Biochemist: The target is Antigen B from Listeria, with this sequence: MKSLSFMRVLEAVRTMLQEKGGLDISIVMRDQVEMPTTMIEMIDQEEEESQTAWKEKYRFAIHHYTNETDLAGVEKIDTLIQTGFTLPEGYKLIAVRHYGKQNLVKENTLIHAKTSFEVSICRELKVKI

The starting minibinder is: NEIISKIPFTIRQIIVVIRQIVFLEEKIKDEEDIKDIERYIELLGQQLKALIKLLEKLIKQLQ

Folding the sequences together gives this model.
């Protein structure tokens, strides 16, 4: 059984956000000029090779671009991601954690908020592959 | 000034879009779902073009 592609993990996260929060968030912003807008950035993947089911880490950032001072939408996304999401058979979600700097940049009335998270996924090695 | 603030804001959006395009171009070498990756690259490319045009308009408004 091979590691999940980053694209499959992305789709699992997107599915959870839609199902639990009614949020349609992608790696593409919906409209370049419309605010608020949110996008997912895929950052990197770290694979630990072993004879057993070890962690594979997938790192994402959520970028929120807004002219509103109320950041409840960012907090909602962060909360939902922490609840976890469904993976295909043979894969188990071990943890979802914040990683790196969480930051907010304000330029006059424009706000760019960034929240980063790391997903740890384990795959099971079956005896009779 | 709102225009002055919008320029660095737009540049930050462009940087993220470029990073995603580069990331996806590297992933296409190792992935089985090439068509999905190519579609995202196309959409991000369209988005990059729109952001660059916006940046050009903002810069002209300072002249």
């Amino acid at each position: 059984m091979k590691s999940l592609s980053f694209m499959r993990v992305l789709e699992a996260v997107r599915t959870m956000l839609q199902e639990k929060g009614g949020l349609d968030i992608s790696i593409v912003m919906r409209d370049q000029v419309e605010m608020p807008t949110t996008m997912i950035e895929m950052i990197d993947q770290e694979e630990e090779e072993s004879q057993t089911a070890w962690k594979e880490k997938y790192r994402f950032a959520i970028h929120h671009y807004t002219n509103e001072t109320d950041l409840a939408g960012v907090e909602k996304i962060d909360t939902l991601i922490q609840t976890g999401f469904t993976l295909p058979e043979g894969y188990k979600l071990i943890a979802v954690r914040h990683y790196g700097k969480q930051n907010l940049v304000k330029e006059n009335t424009l706000i760019h908020a960034k929240t980063s998270f790391e997903v740890s996924i384990c795959r099971e090695l079956k005896v009779k592959i | 000034n709102e225009i002055i603030s919008k320029i660095p804001f737009t540049i930050r959006q462009i940087i993220v879009v470029i990073r995603q395009i580069v990331f996806l171009e590297e992933k296409i070498k190792d992935e089985e779902d090439i068509k999905d990756i190519e579609r995202y690259i196309e959409l991000l490319g369209q988005q990059l073009k729109a952001l660059i045009k916006l940046l050009e308009k903002l810069i002209k408004q300072l002249q």

Structural biologist: All the structures and outcomes here are computed, with no laboratory measurement behind them.

Biochemist: The first step changes the binder at Phe9→Trp, Leu43→Phe, Gln46→Ile and Gln47→Lys. What happens?

Structural biologist: It is predicted to bind far worse, with no reliable placement on the target. In the starting design, Phe9 on the first helix nestles among target residues including Tyr65 and Leu110. On the second helix, Leu43 meets target Val28 and Gln47 hydrogen-bonds to the target's Met29 backbone. Larger rings may not fit, but no single change can be blamed. The start remains the parent sequence, our best so far.

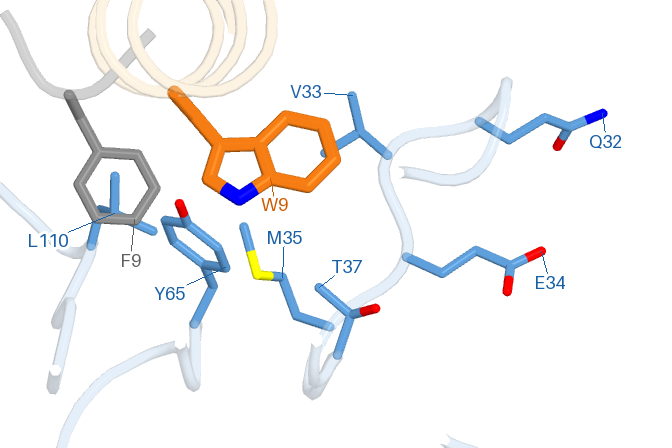
Phe9→Trp near target Met35, Tyr65 and Leu110, with the old side chain gray, the new one orange and target residues blue. In every panel, a dashed line is a polar contact in that particular model; a bond that most other predictions lack is treated as absent in the text.

Biochemist: What about Gln46→Ser alone?

Structural biologist: Predicted affinity holds level. Neither side chain keeps a lasting hold on the target from this spot on the second helix, so the change is left behind.

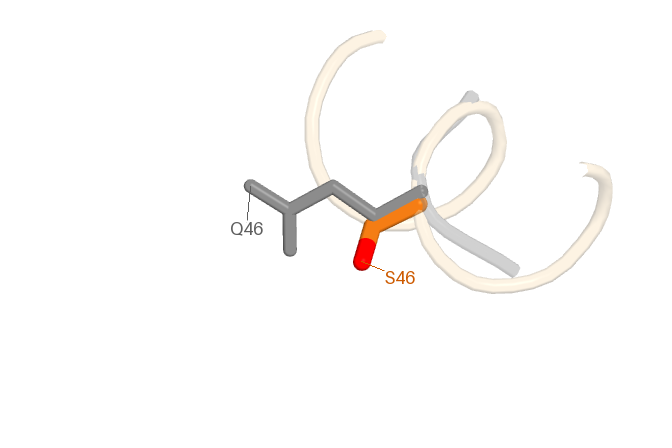
Gln46→Ser, with no target residue close enough to draw.

Biochemist: And Leu44→Phe?

Structural biologist: The modelled interaction stays about as strong. Both hydrophobic side chains rest against target Ile27 and Val28, so the ring reaches nothing new, while binder Tyr40 loses its hydrogen bond to target Arg14. Leucine stays.

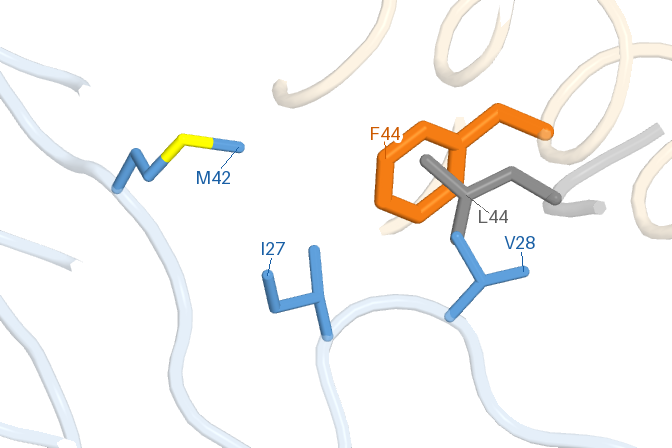
Leu44→Phe beside target Ile27, Val28 and Met42.

Biochemist: What does Gln20→Met do?

Structural biologist: Predicted affinity falls. Methionine still lies against target Glu41 and Met42, but cannot replace glutamine's hydrogen bond to the Met42 backbone. That strand probably favors a polar partner here, so glutamine is retained.

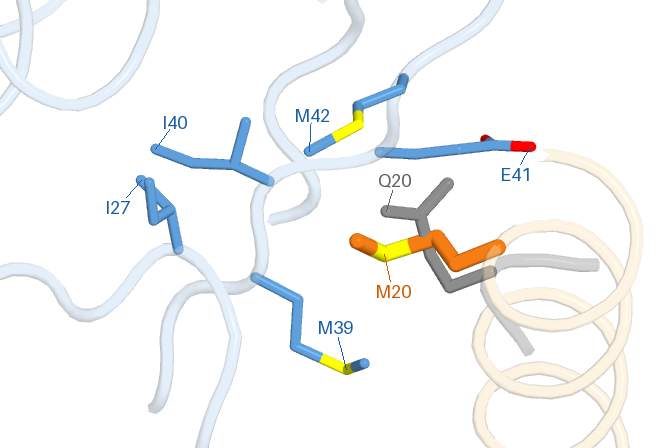
Gln20→Met beside target Ile40, Glu41 and Met42.

Biochemist: How does Tyr40→Met fare?

Structural biologist: It is predicted to bind worse. Methionine preserves the contact with target Met7 and Ile27 but gives up tyrosine's hydrogen bonds to target Glu11 and Arg14. Neighboring contacts on the second helix loosen too. Those losses plausibly explain the drop, and tyrosine stays.

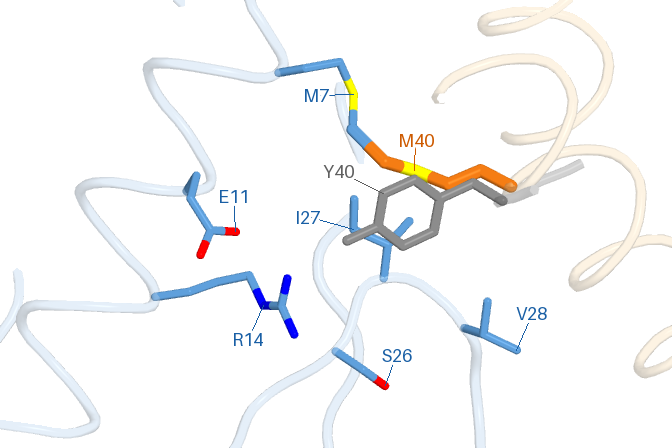
Tyr40→Met among target Met7, Glu11, Arg14 and Ile27.

Biochemist: Next door, what about Arg39→Phe?

Structural biologist: The modelled interaction gets stronger. Arginine had no persistent partner, whereas phenylalanine settles against target Met7 and Ile27, likely burying hydrophobic surface. The binder also repositions, bringing its Val16 and Val17 onto target Met29 and its Leu43 onto target Ile27, while shedding some other contacts. This becomes the parent sequence.

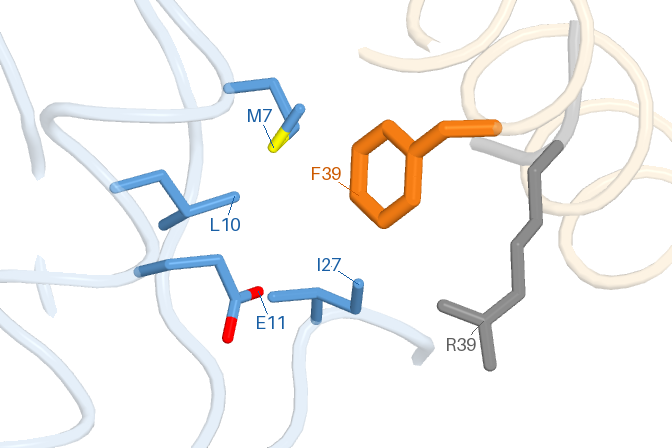
Arg39→Phe near target Met7, Leu10 and Ile27, with the old binder overlaid on the new pose.

Biochemist: Now take Lys6→Arg, Arg19→Ile, Phe23→Pro and Ala50→Pro together.

Structural biologist: Predicted affinity falls sharply, and no trustworthy complex emerges. The changes remove Arg19's salt bridge to target Glu41 and the Phe23 ring that covers target Phe6, Met42 and Ile43. Each helix also receives a proline, which can disrupt its backbone hydrogen bonding. Any of these could contribute, and the set is discarded.

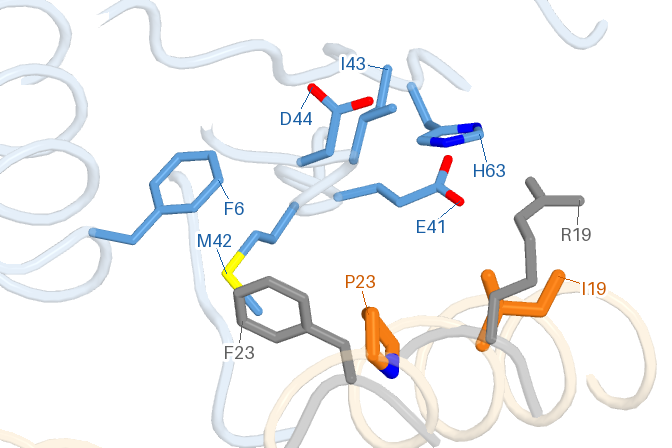
Phe23→Pro and Arg19→Ile near target Phe6, Glu41, Met42 and Ile43.

Biochemist: What comes of Glu31→Ala?

Structural biologist: It is predicted to bind about as well. This glutamate, in the loop between the helices, only grazes target Ser5, so alanine has little to lose. The parent sequence stands.

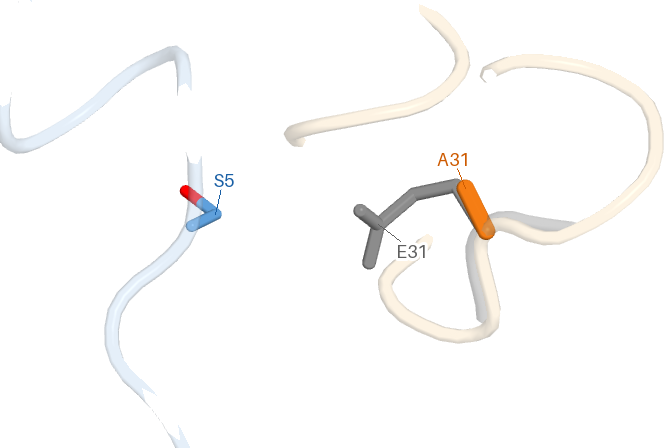
Glu31→Ala near target Ser5.

Biochemist: And Glu2→Gln, Phe9→Gln, Gln13→Arg and Gln47→His?

Structural biologist: Predicted affinity rises. The longer Arg13 adds target Gln32 to its contacts with target Met29 and Tyr65. Gln9 lets go of target Met35 but retains Tyr65 and Leu110, so a ring appears dispensable there. His47 preserves a hydrogen bond to the target's Ile27 backbone, and position 2 remains unengaged. The credit cannot be divided, and all four enter the parent sequence.

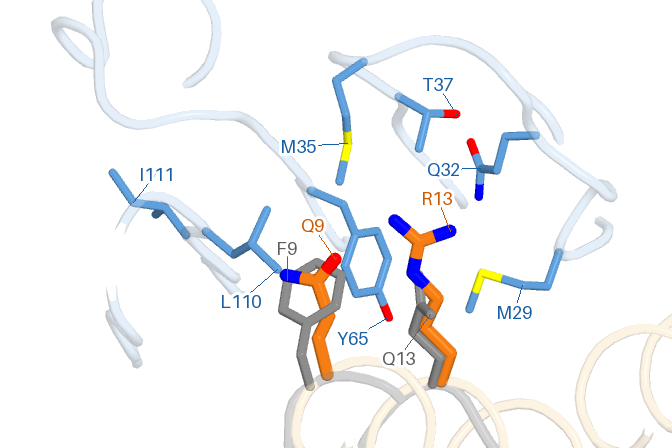
Phe9→Gln and Gln13→Arg near target Met29, Gln32, Tyr65 and Leu110.

Biochemist: What does Asp36→Glu bring?

Structural biologist: Predicted affinity is essentially unchanged. Aspartate only brushes target Ser5 and Met7, while the longer glutamate hydrogen-bonds to the serine and leans on the methionine. These added contacts bring no clear benefit, so aspartate remains.

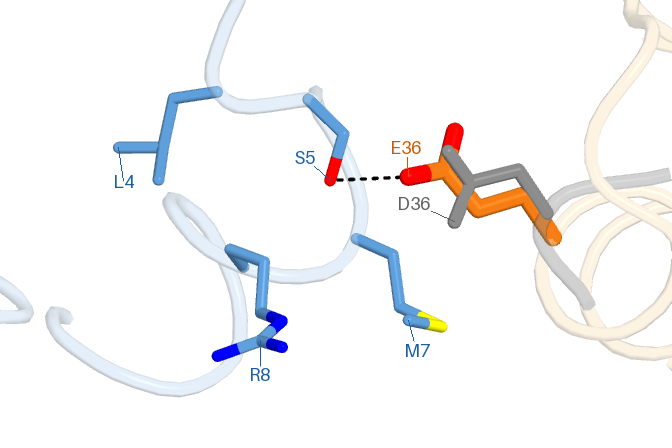
Asp36→Glu beside target Ser5, Met7 and Arg8.

Biochemist: Suppose Asp36→Glu comes with Leu24→Asn, Phe39→Tyr and Tyr40→Asp.

Structural biologist: The modelled interaction gets much weaker, and the binder's position becomes uncertain. Glu36 was tolerated alone, which points toward the others. They add polarity around the target's hydrophobic Phe6, Met7, Ile27 and Met42, a plausible penalty even though binder Leu24 and Tyr40 now make only light contact. Nothing carries forward.

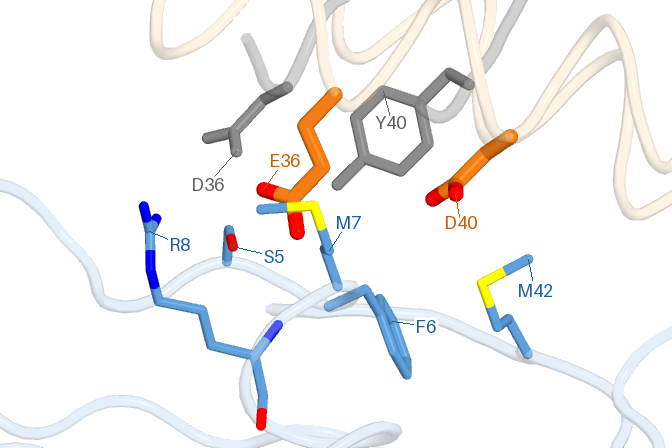
Tyr40→Asp and Asp36→Glu near target Ser5, Phe6 and Met7, with the variant overlaid on the earlier pose.

Biochemist: What about Phe23→Ala by itself?

Structural biologist: It is predicted to bind far worse. Phenylalanine spans target Phe6, Met42 and Ile43, whereas alanine's methyl group scarcely reaches Met42. This isolated change suggests that the ring is a major hydrophobic anchor, and it stays.

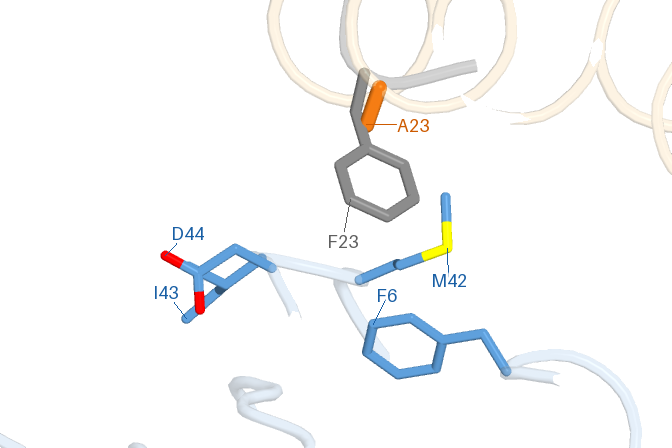
Phe23→Ala facing target Phe6, Met42 and Ile43.

Biochemist: How about Lys6→Leu, Arg13→Asn, Arg19→Ile and Lys53→Arg?

Structural biologist: Predicted affinity drops steeply. The binder sits differently, with Leu6 moving from target Leu110 to Tyr65. Asn13 loses target Gln32 and Tyr65, and Ile19 forfeits the salt bridge to target Glu41. Arg53 gains a salt bridge to target Asp31 and Asn13 a hydrogen bond to the target's Met42 backbone, but these apparently cannot compensate. The parent sequence is kept.

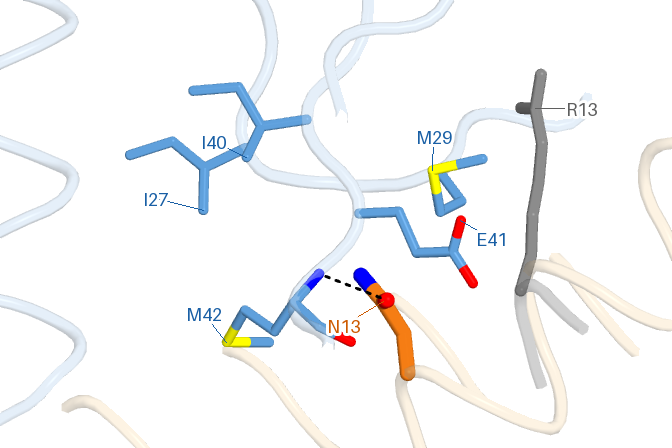
Arg13→Asn near target Met29, Glu41 and Met42, with the old binder overlaid on the new pose.

Biochemist: And Lys6→Leu with Phe23→Met, Asp36→Gln and Tyr40→Phe?

Structural biologist: The modelled interaction becomes far weaker. Met23 reaches target Phe6 and Met42 but misses Ile43. Although Phe40 engages target Met7 and Val28, the binder moves, pulling its Arg13 and Val16 off target Met29. Losing the Phe23 ring is a reasonable suspect, but is not isolated here. All four are dropped.

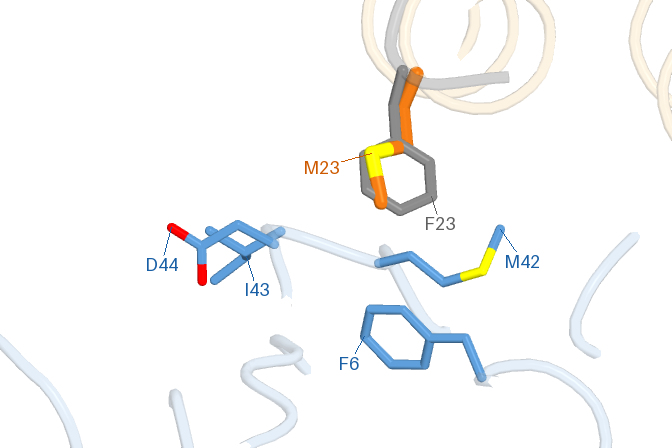
Phe23→Met beside target Phe6, Met42 and Ile43.

Biochemist: What happens with Arg19→Glu?

Structural biologist: Predicted affinity falls. The salt bridge to target Glu41 gives way to negative charges facing each other. Attraction has probably turned into repulsion, so arginine stays.

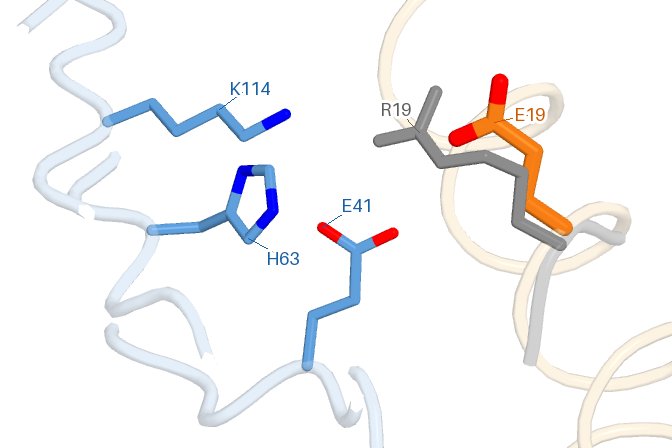
Arg19→Glu near target Glu41, His63 and Lys114.

Biochemist: Next come Phe23→Asn, Lys27→Arg, Asp33→Asn and Asp36→Thr.

Structural biologist: That combination is predicted to bind much worse. Asn23 trades the ring's hydrophobic contacts for hydrogen bonds to the target's Met42 and Ile43 backbone. Arg27 preserves the hydrogen bond to target Gln45, but neutral Asn33 loses the loop's salt bridge to target Lys2. The result fits a need for hydrophobic bulk at 23, without proving it. None is adopted.

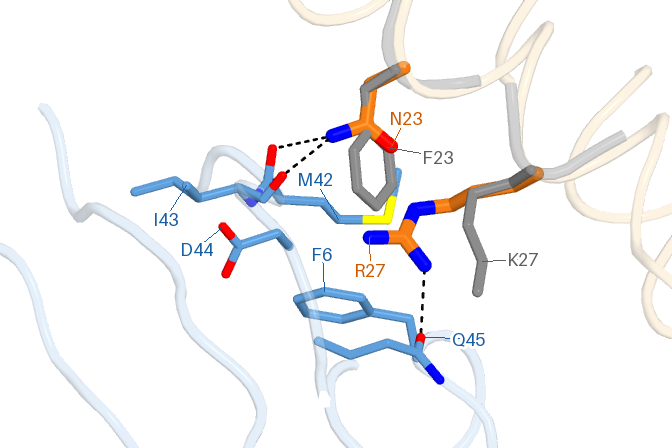
Phe23→Asn and Lys27→Arg near target Phe6, Met42, Ile43 and Gln45.

Biochemist: What does Leu43→Ala do?

Structural biologist: The modelled interaction gets weaker. Leucine presses against target Ile27, which alanine can hardly reach, and some distant contacts on the first helix also disappear. Leucine's bulk seems to help seat the binder, so it is retained.

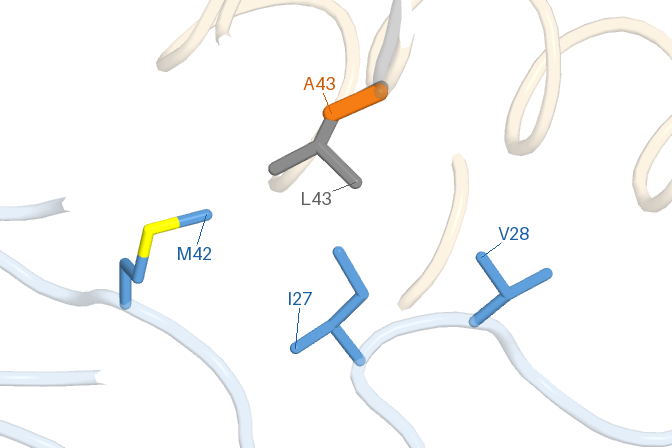
Leu43→Ala beside target Ile27, Val28 and Met42.

Biochemist: And Lys6→Glu?

Structural biologist: It is predicted to bind better. Both side chains lie against target Leu110. Nearby, binder Thr10 gains a hydrogen bond to target Gln32, while binder Gln9 leaves Leu110. Glutamate forms no salt bridge with the target, so the contacts do not clearly explain the gain. It joins the parent sequence.

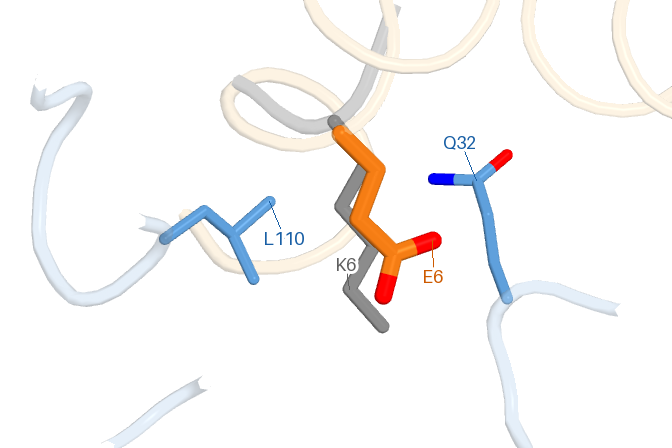
Lys6→Glu near target Gln32 and Leu110.

Biochemist: What about Pro8→Asn?

Structural biologist: Predicted affinity stays about the same. Asparagine keeps proline's contact with target Glu107 and adds a hydrogen bond, perhaps worth little where water competes for it. Proline remains.

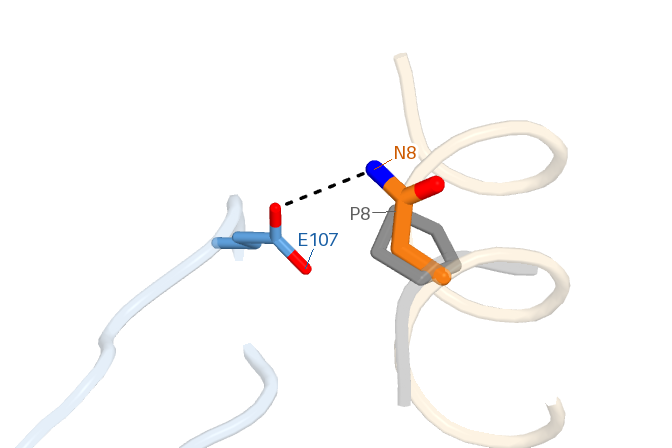
Pro8→Asn beside target Glu107.

Biochemist: Which design comes out best overall?

Structural biologist: The one carrying Glu2→Gln, Lys6→Glu, Phe9→Gln, Gln13→Arg, Arg39→Phe and Gln47→His. It is predicted to bind far better than the start, with a confidently modelled interface. Its sequence is: NQIISEIPQTIRRIIVVIRQIVFLEEKIKDEEDIKDIEFYIELLGQHLKALIKLLEKLIKQLQ

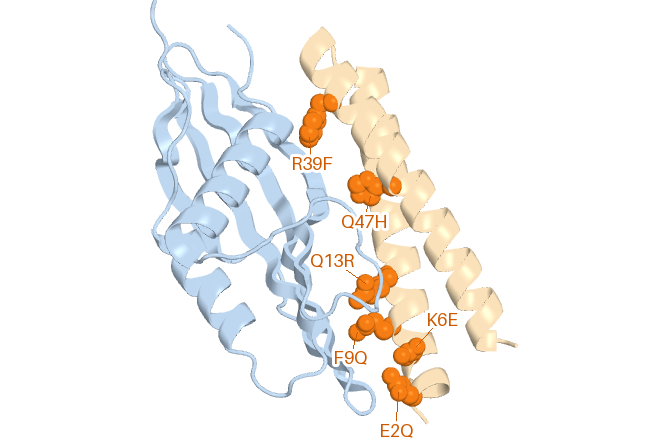
The final complex, with the target pale blue, the binder pale orange and side chains that differ from the start as orange spheres.

Biochemist: So what does this target want from a binder?

Structural biologist: The predictions favor substantial hydrophobic side chains at three binder positions: Phe23 against target Phe6, Met42 and Ile43, Phe39 against target Met7 and Ile27, and Leu43 against target Ile27. They also favor a positive charge at binder position 19 opposite target Glu41, and glutamine at 20 to hydrogen-bond with the target's Met42 backbone. Tyrosine beats methionine at 40, at least in the starting pose.

Glutamate is preferred to lysine at binder position 6, for unclear reasons. Arg13, reaching target Met29, Gln32 and Tyr65, is supported only as part of a group. Binder Arg12's salt bridge to target Glu107 and Val16's hydrophobic contacts also feature in the final model, though neither residue is tested.

The predictions argue against shrinking binder positions 23 or 43, putting a negative charge at 19, or removing the polar group at 20. More tentatively, they discourage mid-helix prolines and added polarity around the hydrophobic anchors. Extra hydrogen bonds from positions 8 and 36 offer no clear predicted gain.